The site on this target, a DUF3846 domain-containing protein from Clostridia, poses a mixed chemical problem. A binder has to cover helices rich in nonpolar side chains, pair with the backbone of a neighbouring strand, and accommodate the acidic residues scattered around both. Nothing here is measured: all structures and all effects on binding are a model's predictions.

Target sequence: MNNTIPFHSATHAPQITVDVNILSMLKQAASCLTEMASENVYLAAIGPDMELTIIMEEDAPSVLPCFDEGDALISVKGAPLFISYNPAQVLKLAGKRYLTGPVIFYRTDGHSTIVSLTVEDIYRFQTYLEDHSTTLMADGQKLTCICID

Starting binder, a 72-residue minibinder: RLRVRYLGKLTPRALEVFRDLRAEAYRLARRSSGAVARRYFEIADDADPESNSLDGAINFPEALADLVGVPF

Modelled complex:
Amino acid sequence: MNNTIPFHSATHAPQITVDVNILSMLKQAASCLTEMASENVYLAAIGPDMELTIIMEEDAPSVLPCFDEGDALISVKGAPLFISYNPAQVLKLAGKRYLTGPVIFYRTDGHSTIVSLTVEDIYRFQTYLEDHSTTLMADGQKLTCICID
Amino acid sequence: RLRVRYLGKLTPRALEVFRDLRAEAYRLARRSSGAVARRYFEIADDADPESNSLDGAINFPEALADLVGVPF
């Protein structure tokens, strides 16, 4: 959100008498959020409940212990976006692979440096999950997982 | 659509700023009535800066700006 206030005033007073204190407080809050966004690298994690959670990069190994190994990755076509998973938590069924464990979605700068996800990246991963989530039955229990084939 | 959560904590400075903004929203709620008051209470209640989840806090300034009638 930018700081420009675009008014189309056909009225005289009441719509421009905004409390100056509240405007200052809102600007401070916006500054804090901007600083937090620029000072940290944000990734997305998917847990067993299929909830997309935004996390800091420093927390990635707590969610996915093998994250730093870099071996189990799926690249997203046409973008520097990646899906990191645990290769020990993959189910193969009928010629398809299903991720059954924690998953991390992240962006790079086009090289090896991880950078924060954008809002558009988050929407793209939400769409990916909507298109690739499935529920399998294993020994009478529902197993929600991500089909990657 | 799948839910998106934001986990983490506000920095100490941001925590102070968000506590103050939340208190102001409650003050506006008490001076309002009907649906407007309920909306102020809703966004302020949802914006707990001490929460393990930042969902409410991240969206709070924009929601409040909308209720007050300013761009954000």
């Amino acid at each position: 959100m930018n700081n420009t206030i675009p008014f189309h005033s056909a009225t005289h007073a009441p719509q421009i008498t905004v409390d100056v204190n509240i405007l200052s407080m809102l600007k401070q809050a916006a500054s804090c959020l901007t600083e937090m966004a620029s000072e940290n690298v944000y990734l997305a994690a998917i847990g067993p409940d299929m909830e997309l959670t935004i996390i800091m990069e420093e927390d990635a190994p707590s969610v996915l212990p093998c994250f730093d190994e870099g071996d189990a990755l799926i690249s997203v076509k046409g973008a520097p976006l990646f899906i990191s998973y645990n290769p020990a938590q993959v189910l193969k069924l009928a010629g398809k692979r299903y991720l059954t464990g924690p998953v991390i979605f992240y962006r790079t700068d086009g090289h090896s440096t991880i950078v924060s996800l954008t809002v558009e990246d988050i929407y793209r991963f939400q769409t990916y999950l909507e298109d690739h989530s499935t529920t399998l039955m294993a020994d009478g229990q529902k197993l929600t997982c991500i089909c990657i084939d | 659509r799948l839910r998106v959560r934001y986990l983490g904590k506000l920095t100490p400075r941001a925590l102070e700023v968000f506590r103050d903004l939340r208190a102001e929203a409650y003050r506006l709620a008490r001076r309002s009535s009907g649906a407007v008051a309920r909306r102020y209470f809703e966004i302020a209640d949802d914006a707990d800066p001490e929460s393990n989840s930042l969902d409410g806090a991240i969206n709070f300034p924009e929601a409040l700006a909308d209720l007050v009638g300013v761009p954000f």

Every substitution is in the binder. Each mutant is built from and compared with the parent sequence, meaning the best design up to that point.

## Mutant 1

Glu24Val/Pro61Trp/Glu62Met changes two helices. Glu24 lies against target Ile22 and Met25, near the like charge of Asp19; Pro61 touches target Ala29, and Glu62 has no stable partner. Predicted binding is improved, and this mutant becomes the parent sequence. Val24 keeps both nonpolar contacts without the charge, Trp61 reaches target Leu33 as well as Ala29, and Met62 remains free. Relieved repulsion and extra buried surface are both plausible causes.

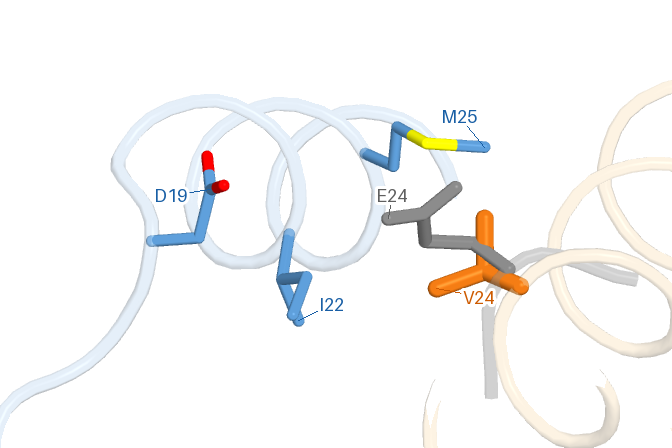
Glu24Val beside target Asp19, Ile22 and Met25, with the old side chain gray, the new one orange and target residues blue. The close-ups each come from a single predicted structure, whose polar contacts are dashed; the text goes by what most predictions agree on, which may be fewer bonds.

## Mutant 2

Lys9Val/Trp61Val replaces a loop lysine that grazes target Met36 and the tryptophan covering target Ala29 and Leu33. In the model, the pair greatly underperforms the parent sequence. No reliable complex emerges. Valine may be too small to stand in for the indole ring, though Lys9Val could contribute.

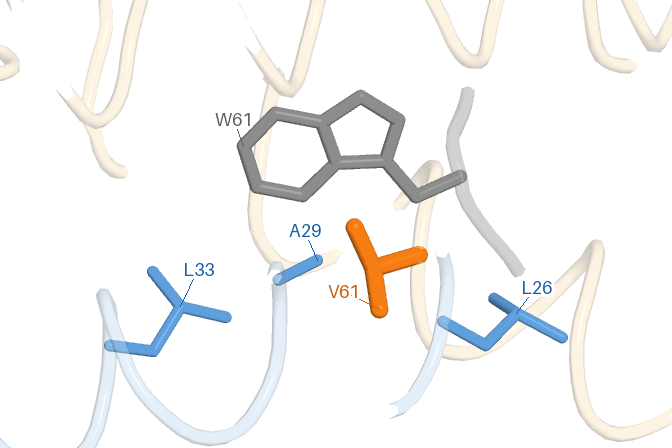
Trp61Val with target Leu26, Ala29 and Leu33.

## Mutant 3

In Leu2Phe/Trp61Leu/Val70Leu, the original Leu2 contacts target Leu129 and Gln126, Trp61 contacts Ala29 and Leu33, and Val70 contacts Val18 and Leu23. This mutant ranks lower for predicted binding. Phe2 adds target Met50 and Glu130, and Leu61 trades Leu33 for Leu26 and Ala30, while Leu70 loses Val18. The added contacts may not compensate for the missing tryptophan.

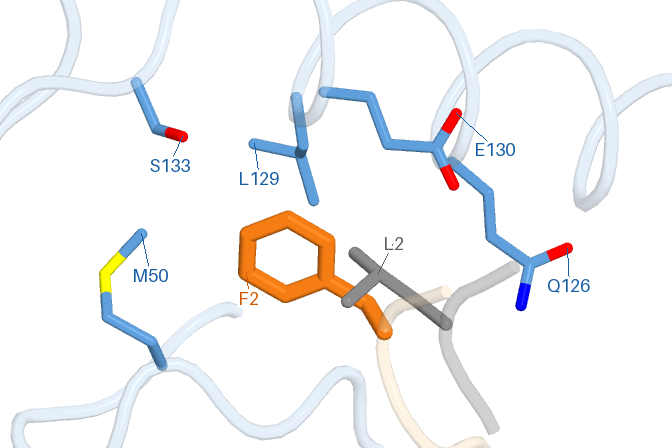
Leu2Phe with target Met50, Gln126, Leu129 and Glu130.

## Mutant 4

Leu21Met/Trp61Asn alters the first-helix leucine resting on target Met25 and Leu26, along with the tryptophan on Ala29 and Leu33. Affinity is expected to fall sharply. The binder finds no dependable placement. A small polar amide probably suits this nonpolar patch poorly, although the two effects are not separated.

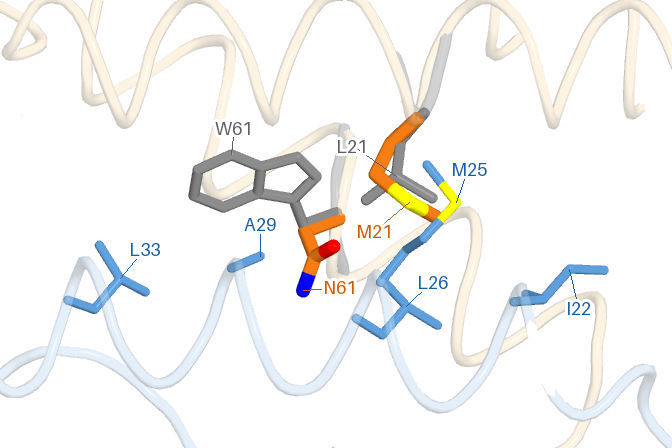
Leu21Met/Trp61Asn laid onto the parent's pose, near target Met25, Leu26, Ala29 and Leu33.

## Mutant 5

Arg1Tyr/Pro71His/Phe72Met changes both termini. Arg1 hydrogen-bonds to target Gln126, Pro71 has no lasting contact, and Phe72 covers target Leu26, Ala29, Ala30 and Leu33. Modelled binding is impaired. Tyr1 preserves the hydrogen bond and His71 stays free, but Met72 reaches only target Lys27 and Ala30. The lost aromatic coverage is a likely cost.

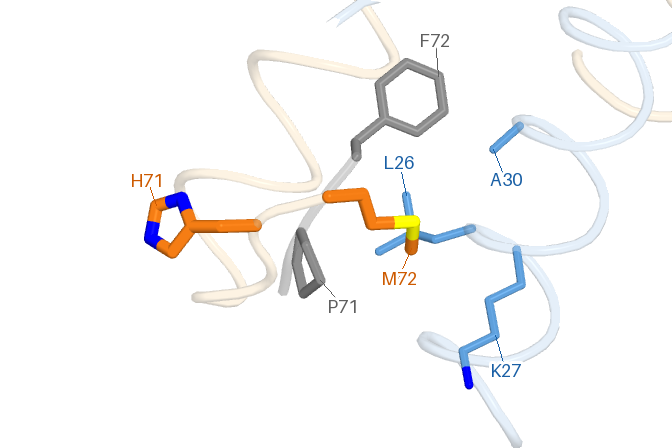
Pro71His/Phe72Met near target Leu26, Lys27 and Ala30, with the old binder laid onto the new pose.

## Mutant 6

Leu21Met/Trp61Leu again replaces the residues on target Met25 and Leu26 and on Ala29 and Leu33. Its computed standing is far below that of the parent sequence. The model cannot settle on a bound arrangement. Leucine is nonpolar, so hydrophobicity alone at position 61 appears insufficient, at least alongside Met21.

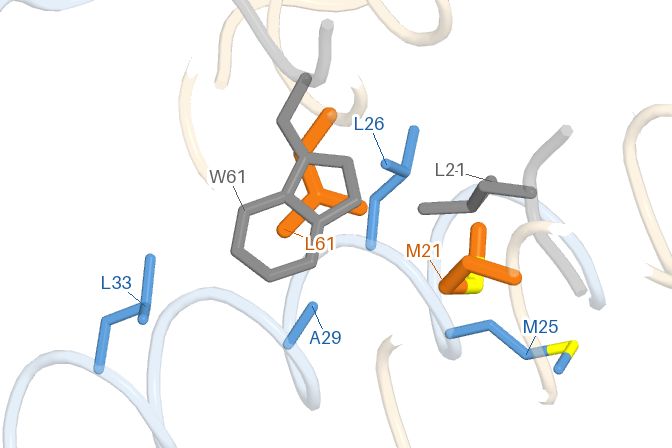
Leu21Met/Trp61Leu with target Met25, Leu26, Ala29 and Leu33.

## Mutant 7

Arg3His/Asp66Thr/Pro71Leu involves peripheral residues: Arg3 brushes target Glu51 and Leu52, and the other two have no consistent partner. Against the parent sequence, it ranks lower for predicted binding. The binder moves, His3 pairs with the backbone of target Ile54, and Thr66 and Leu71 skim target Tyr123. Binder Leu2 loses target Gln126 and Leu129, and binder Val4 loses Leu52, suggesting that the N-terminal segment slips along the strand.

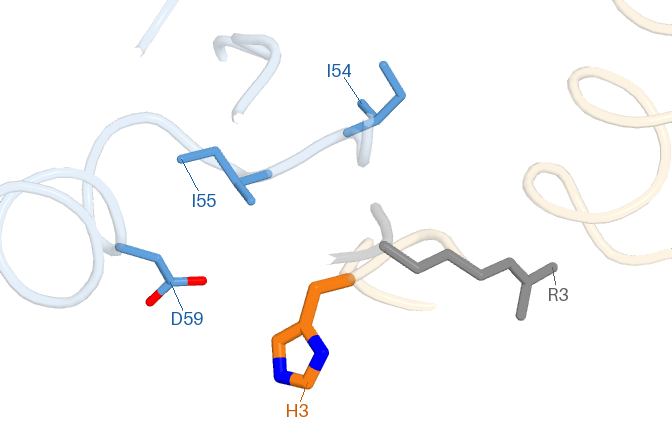
Arg3His near target Ile54, Ile55 and Asp59, with the old binder laid onto the new pose.

## Mutant 8

Leu54Arg/Ile58Leu changes third-helix residues that touch target Met36 and Leu33, respectively. Affinity is expected to stay about the same, and the parent sequence is retained. Both contacts persist, and Arg54 adds a salt bridge to target Glu39 and a hydrogen bond to Tyr42. However, the binder shifts and its Leu7 leaves the target strand, so gains and losses may cancel.

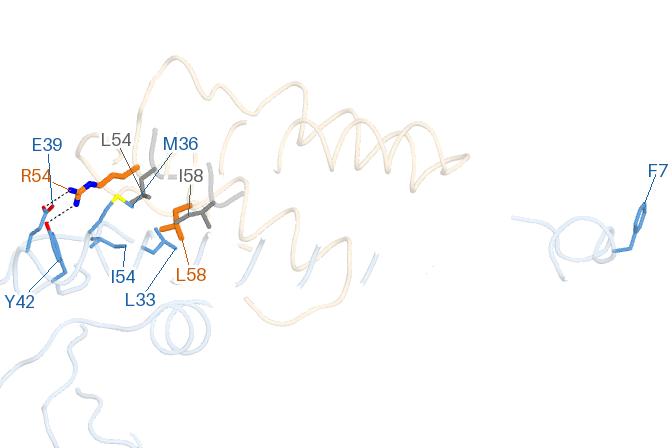
Leu54Arg/Ile58Leu with target Leu33, Met36, Glu39 and Tyr42.

## Mutant 9

Ala14Trp/Ala65Val enlarges two helical alanines, which face target Cys32 and Leu26, respectively. Binding is predicted to be impaired. Trp14 spreads across target Ala29, Cys32, Leu33 and Met36, and Val65 adds Tyr123. The binder is displaced, however, and its Leu7 and Arg13 lose hydrogen bonds. The extra bulk may pry apart existing contacts.

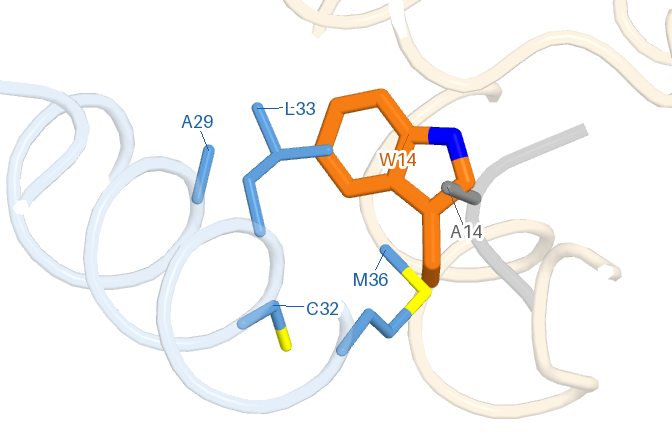
Ala14Trp with target Ala29, Cys32, Leu33 and Met36.

## Mutant 10

In Val4Tyr/Arg5His/Phe72His, the original Val4 sits on target Leu52 and Ile54. Arg5 pairs with their backbone and forms salt bridges to target Asp49 and Glu51, while Phe72 covers the helix around target Ala30. The mutant is predicted to underperform the parent sequence by a wide margin. No credible docking results. Crowding at the strand, lost charge pairing and a more polar C-terminus could each be responsible.

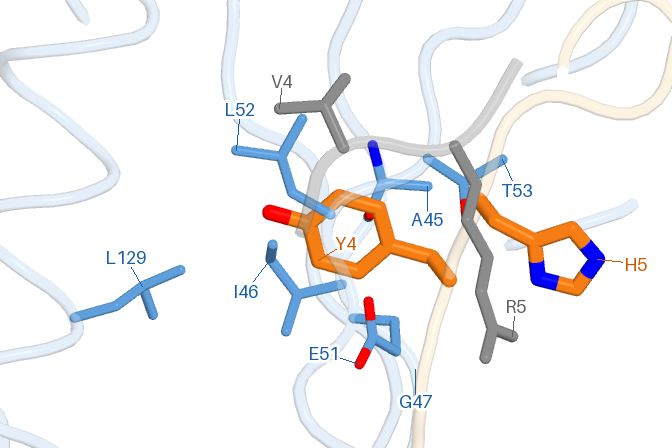
Val4Tyr/Arg5His laid onto the parent's pose, near target Glu51, Leu52, Thr53 and Leu129.

## Mutant 11

Leu7Asp/Leu21Phe/Pro71Ala replaces Leu7, which pairs with the backbone of target Ile54 and touches Ile55; Leu21, on target Met25 and Leu26; and the unengaged Pro71. It ranks much lower for computed binding. Asp7 leaves the strand, Ala71 stays free and Phe21 keeps the leucine's partners. As the binder shifts, its Ala14 and Val24 lose target Cys32 and Ile22. The rigid ring may unseat the first helix, but this is uncertain.

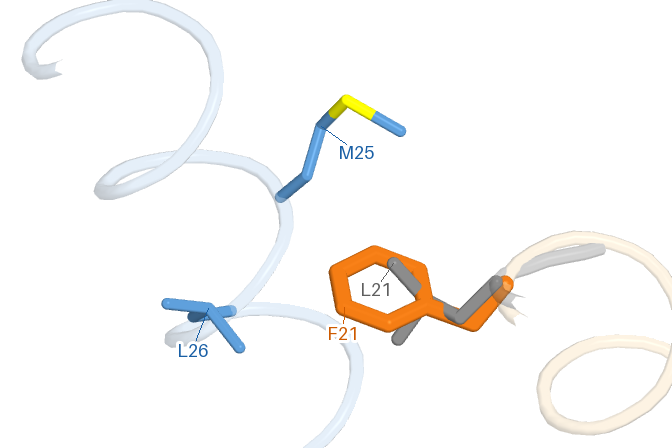
Leu21Phe near target Met25 and Leu26, with the old binder laid onto the new pose.

## Mutant 12

Leu7Glu/Leu21Met changes the same two leucines, one at target Ile54 and Ile55, the other at Met25 and Leu26. Affinity is expected to increase, and this mutant becomes the parent sequence. Glu7 has no stable contact, and Met21 moves to target Ala29. In the shifted complex, binder Arg1 hydrogen-bonds to target Tyr123 and Thr127, and binder Trp61 lies between two target helices. The gain probably comes from this reseating, which cannot be assigned to either substitution. It also suggests that mutants 4 and 6 suffer mainly from losing Trp61.

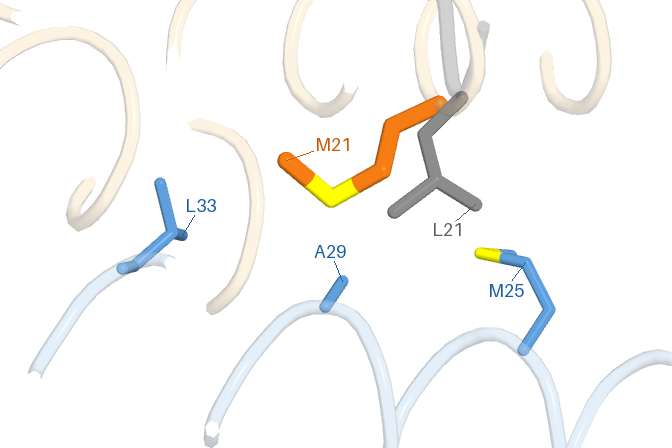
Leu21Met near target Met25, Ala29 and Leu33, with the old binder laid onto the new pose.

## Mutant 13

Val24Glu/Tyr26Phe/Leu28Gln alters the first helix, where Val24 touches target Met25, Tyr26 has no regular partner and Leu28 grazes target Ile22. Predicted binding is severely impaired. Glu24 contacts target Ile22 and Met25, Gln28 brushes Asp19 and Ile22, and Phe26 remains unengaged. Restoring an acid near target Asp19 may be unfavourable, consistent with mutant 1, but the other substitutions could also matter.

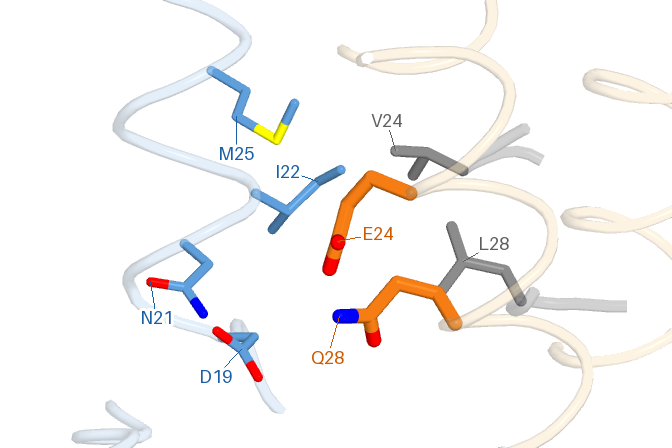
Val24Glu/Leu28Gln with target Asp19, Ile22 and Met25.

## Mutant 14

Leu28Gln/Trp61Leu pairs a residue at the fringe of target Ile22 with a central one. Trp61 now contacts target Leu26, Ala30, Leu33, Val119, Glu120 and Tyr123, and hydrogen-bonds to the Leu26 backbone. The modelled mutant falls far short of the parent sequence. Gln28 rests on target Ile22, Leu61 touches only Ala29, and binder Arg1 loses target Tyr123 as the complex rearranges. Leucine has neither the indole's reach nor its side-chain NH, which probably explains much of the loss.

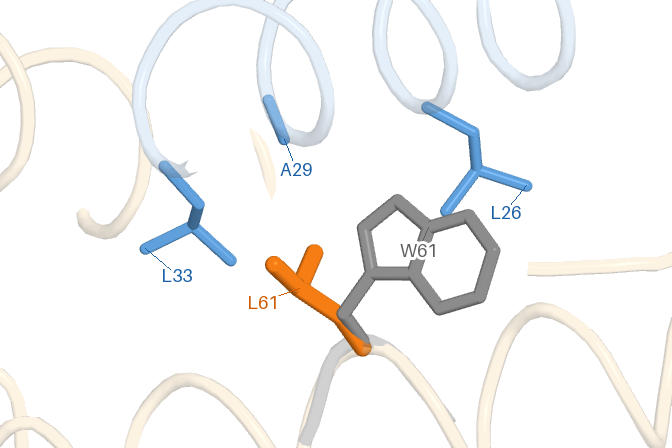
Trp61Leu near target Leu26, Ala29 and Leu33, with the old binder laid onto the new pose.

## Mutant 15

Trp61Leu/Leu64Ile changes the tryptophan bridging the target helices and a nearby leucine on target Leu26. It ranks far lower for predicted binding. No trustworthy complex is obtained. Loss of the bridge is again the likeliest cause, perhaps compounded by placing a β-branched residue in a helix.

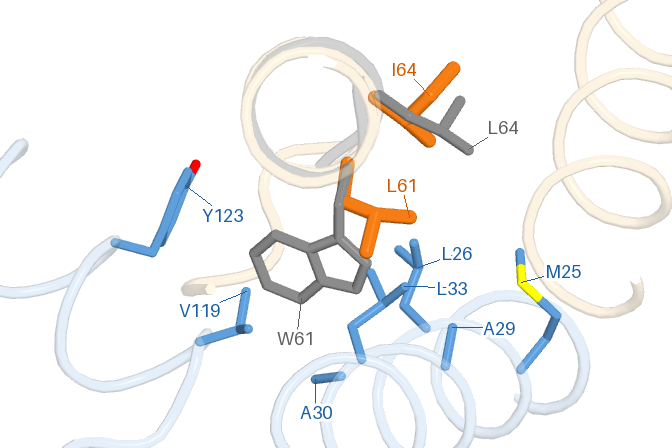
Trp61Leu/Leu64Ile laid onto the parent's pose, near target Leu26, Leu33, Val119 and Tyr123.

## Mutant 16

In Leu28Gln/Ala57Phe/Leu64Ile, the original residues lie at target Ile22 (lightly), Leu33 and Leu26, respectively. Affinity is predicted to decrease. Gln28 settles on target Ile22, Phe57 adds Ala29 and Cys32, and Ile64 adds Met25. The binder also shifts, and its Arg1 loses the hydrogen bonds to target Tyr123 and Thr127. As in mutant 9, enlarging an interface alanine may disturb the overall fit.

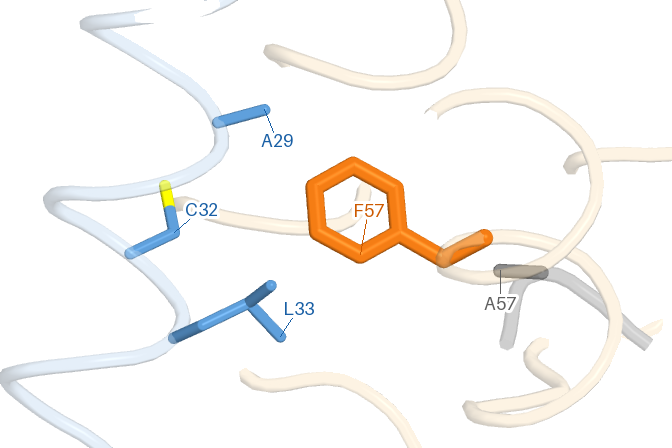
Ala57Phe with target Ala29, Cys32 and Leu33.

## Mutant 17

Leu2Gln/Leu28Gln makes two leucines polar. Leu2 nestles among target Met50, Leu52 and Leu129 and hydrogen-bonds through its backbone to Gln126; Leu28 only skims target Ile22. Computed binding is heavily impaired. Gln2 keeps Met50 and Gln126 and gains Glu51 and the Asp49 backbone, but abandons both target leucines, a probable cost. Gln28 lies against target Ile22 and may share the blame, since every mutant carrying it ranks lower.

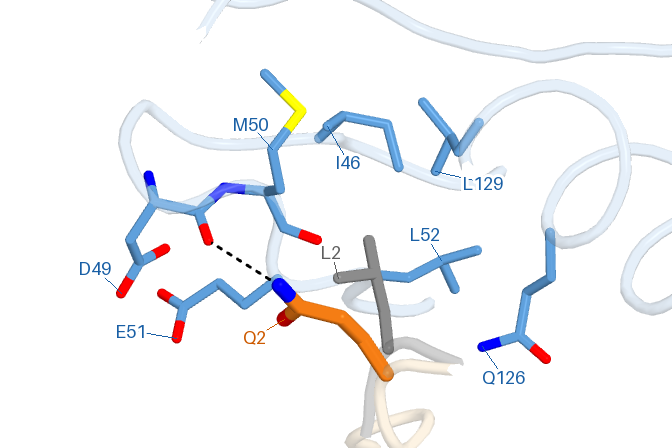
Leu2Gln with target Asp49, Met50, Leu52, Gln126 and Leu129.

## Mutant 18

In Arg5Lys/Val17Arg, the original Arg5 pairs with the target strand, touches Thr53 and forms a salt bridge with Glu51, while Val17 sits on target Ala29 and Cys32. The mutant is predicted to underperform the parent sequence substantially. Lys5 retains all but the Thr53 contact, and Arg17 keeps the valine's partners; binder Arg1 loses hydrogen bonds. Placing a charge on a nonpolar patch may be costly, but the contacts do not fully explain so large a drop.

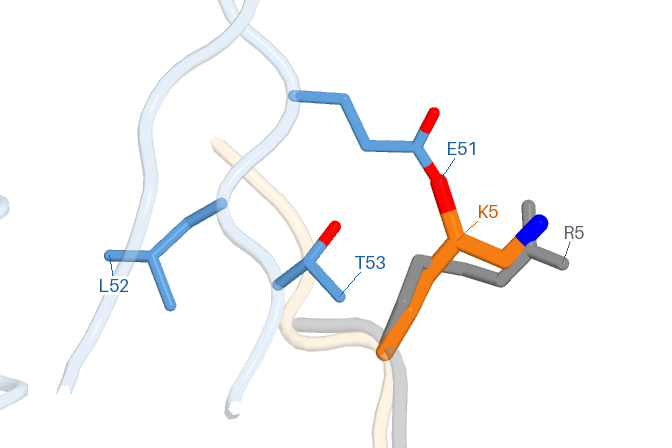
Arg5Lys with target Glu51, Leu52 and Thr53.

## Final design and site preferences

The best design is mutant 12, which carries Leu7Glu/Leu21Met/Glu24Val/Pro61Trp/Glu62Met relative to the start. It is predicted to bind far better than the starting binder, and its interface is modelled with confidence.

Final sequence: RLRVRYEGKLTPRALEVFRDMRAVAYRLARRSSGAVARRYFEIADDADPESNSLDGAINFWMALADLVGVPF

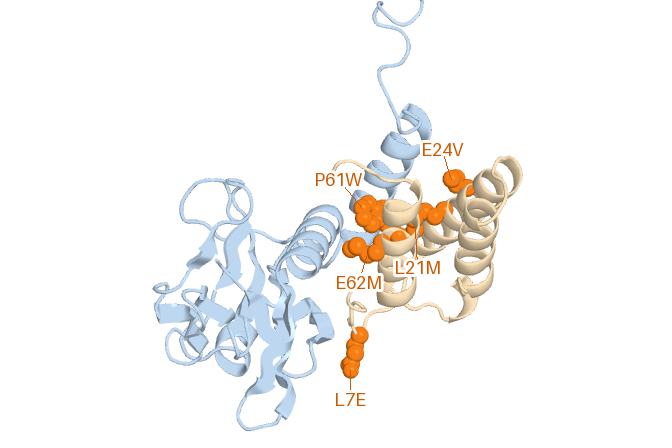
The final complex, with the target pale blue, the binder pale orange and side chains that differ from the start as orange spheres.

The predictions favour a large aromatic residue between the target helices. Binder Trp61 spans target Leu26 to Tyr123 and donates a hydrogen bond to the backbone; every mutant replacing it ranks lower, although none changes it alone. Binder Met62 and Phe72 extend the nonpolar cover over target Tyr123. On the binder's first helix, uncharged side chains appear preferable: Val17 and Met21 against target Ala29, Val24 against Met25, and possibly Leu28 near Ile22.

At the target strand, the favoured arrangement has binder Leu2 and Val4 on target Leu52, with binder Arg5 supplying backbone pairing and a salt bridge to target Glu51. Binder Arg1 adds hydrogen bonds and a salt bridge to target Glu130. Because substitutions are always combined, the cautions are inferences: avoid an acid near target Asp19, polar or charged groups on the nonpolar patches, and bulky replacements for binder Ala14 or Ala57, where new local contacts come at the expense of others.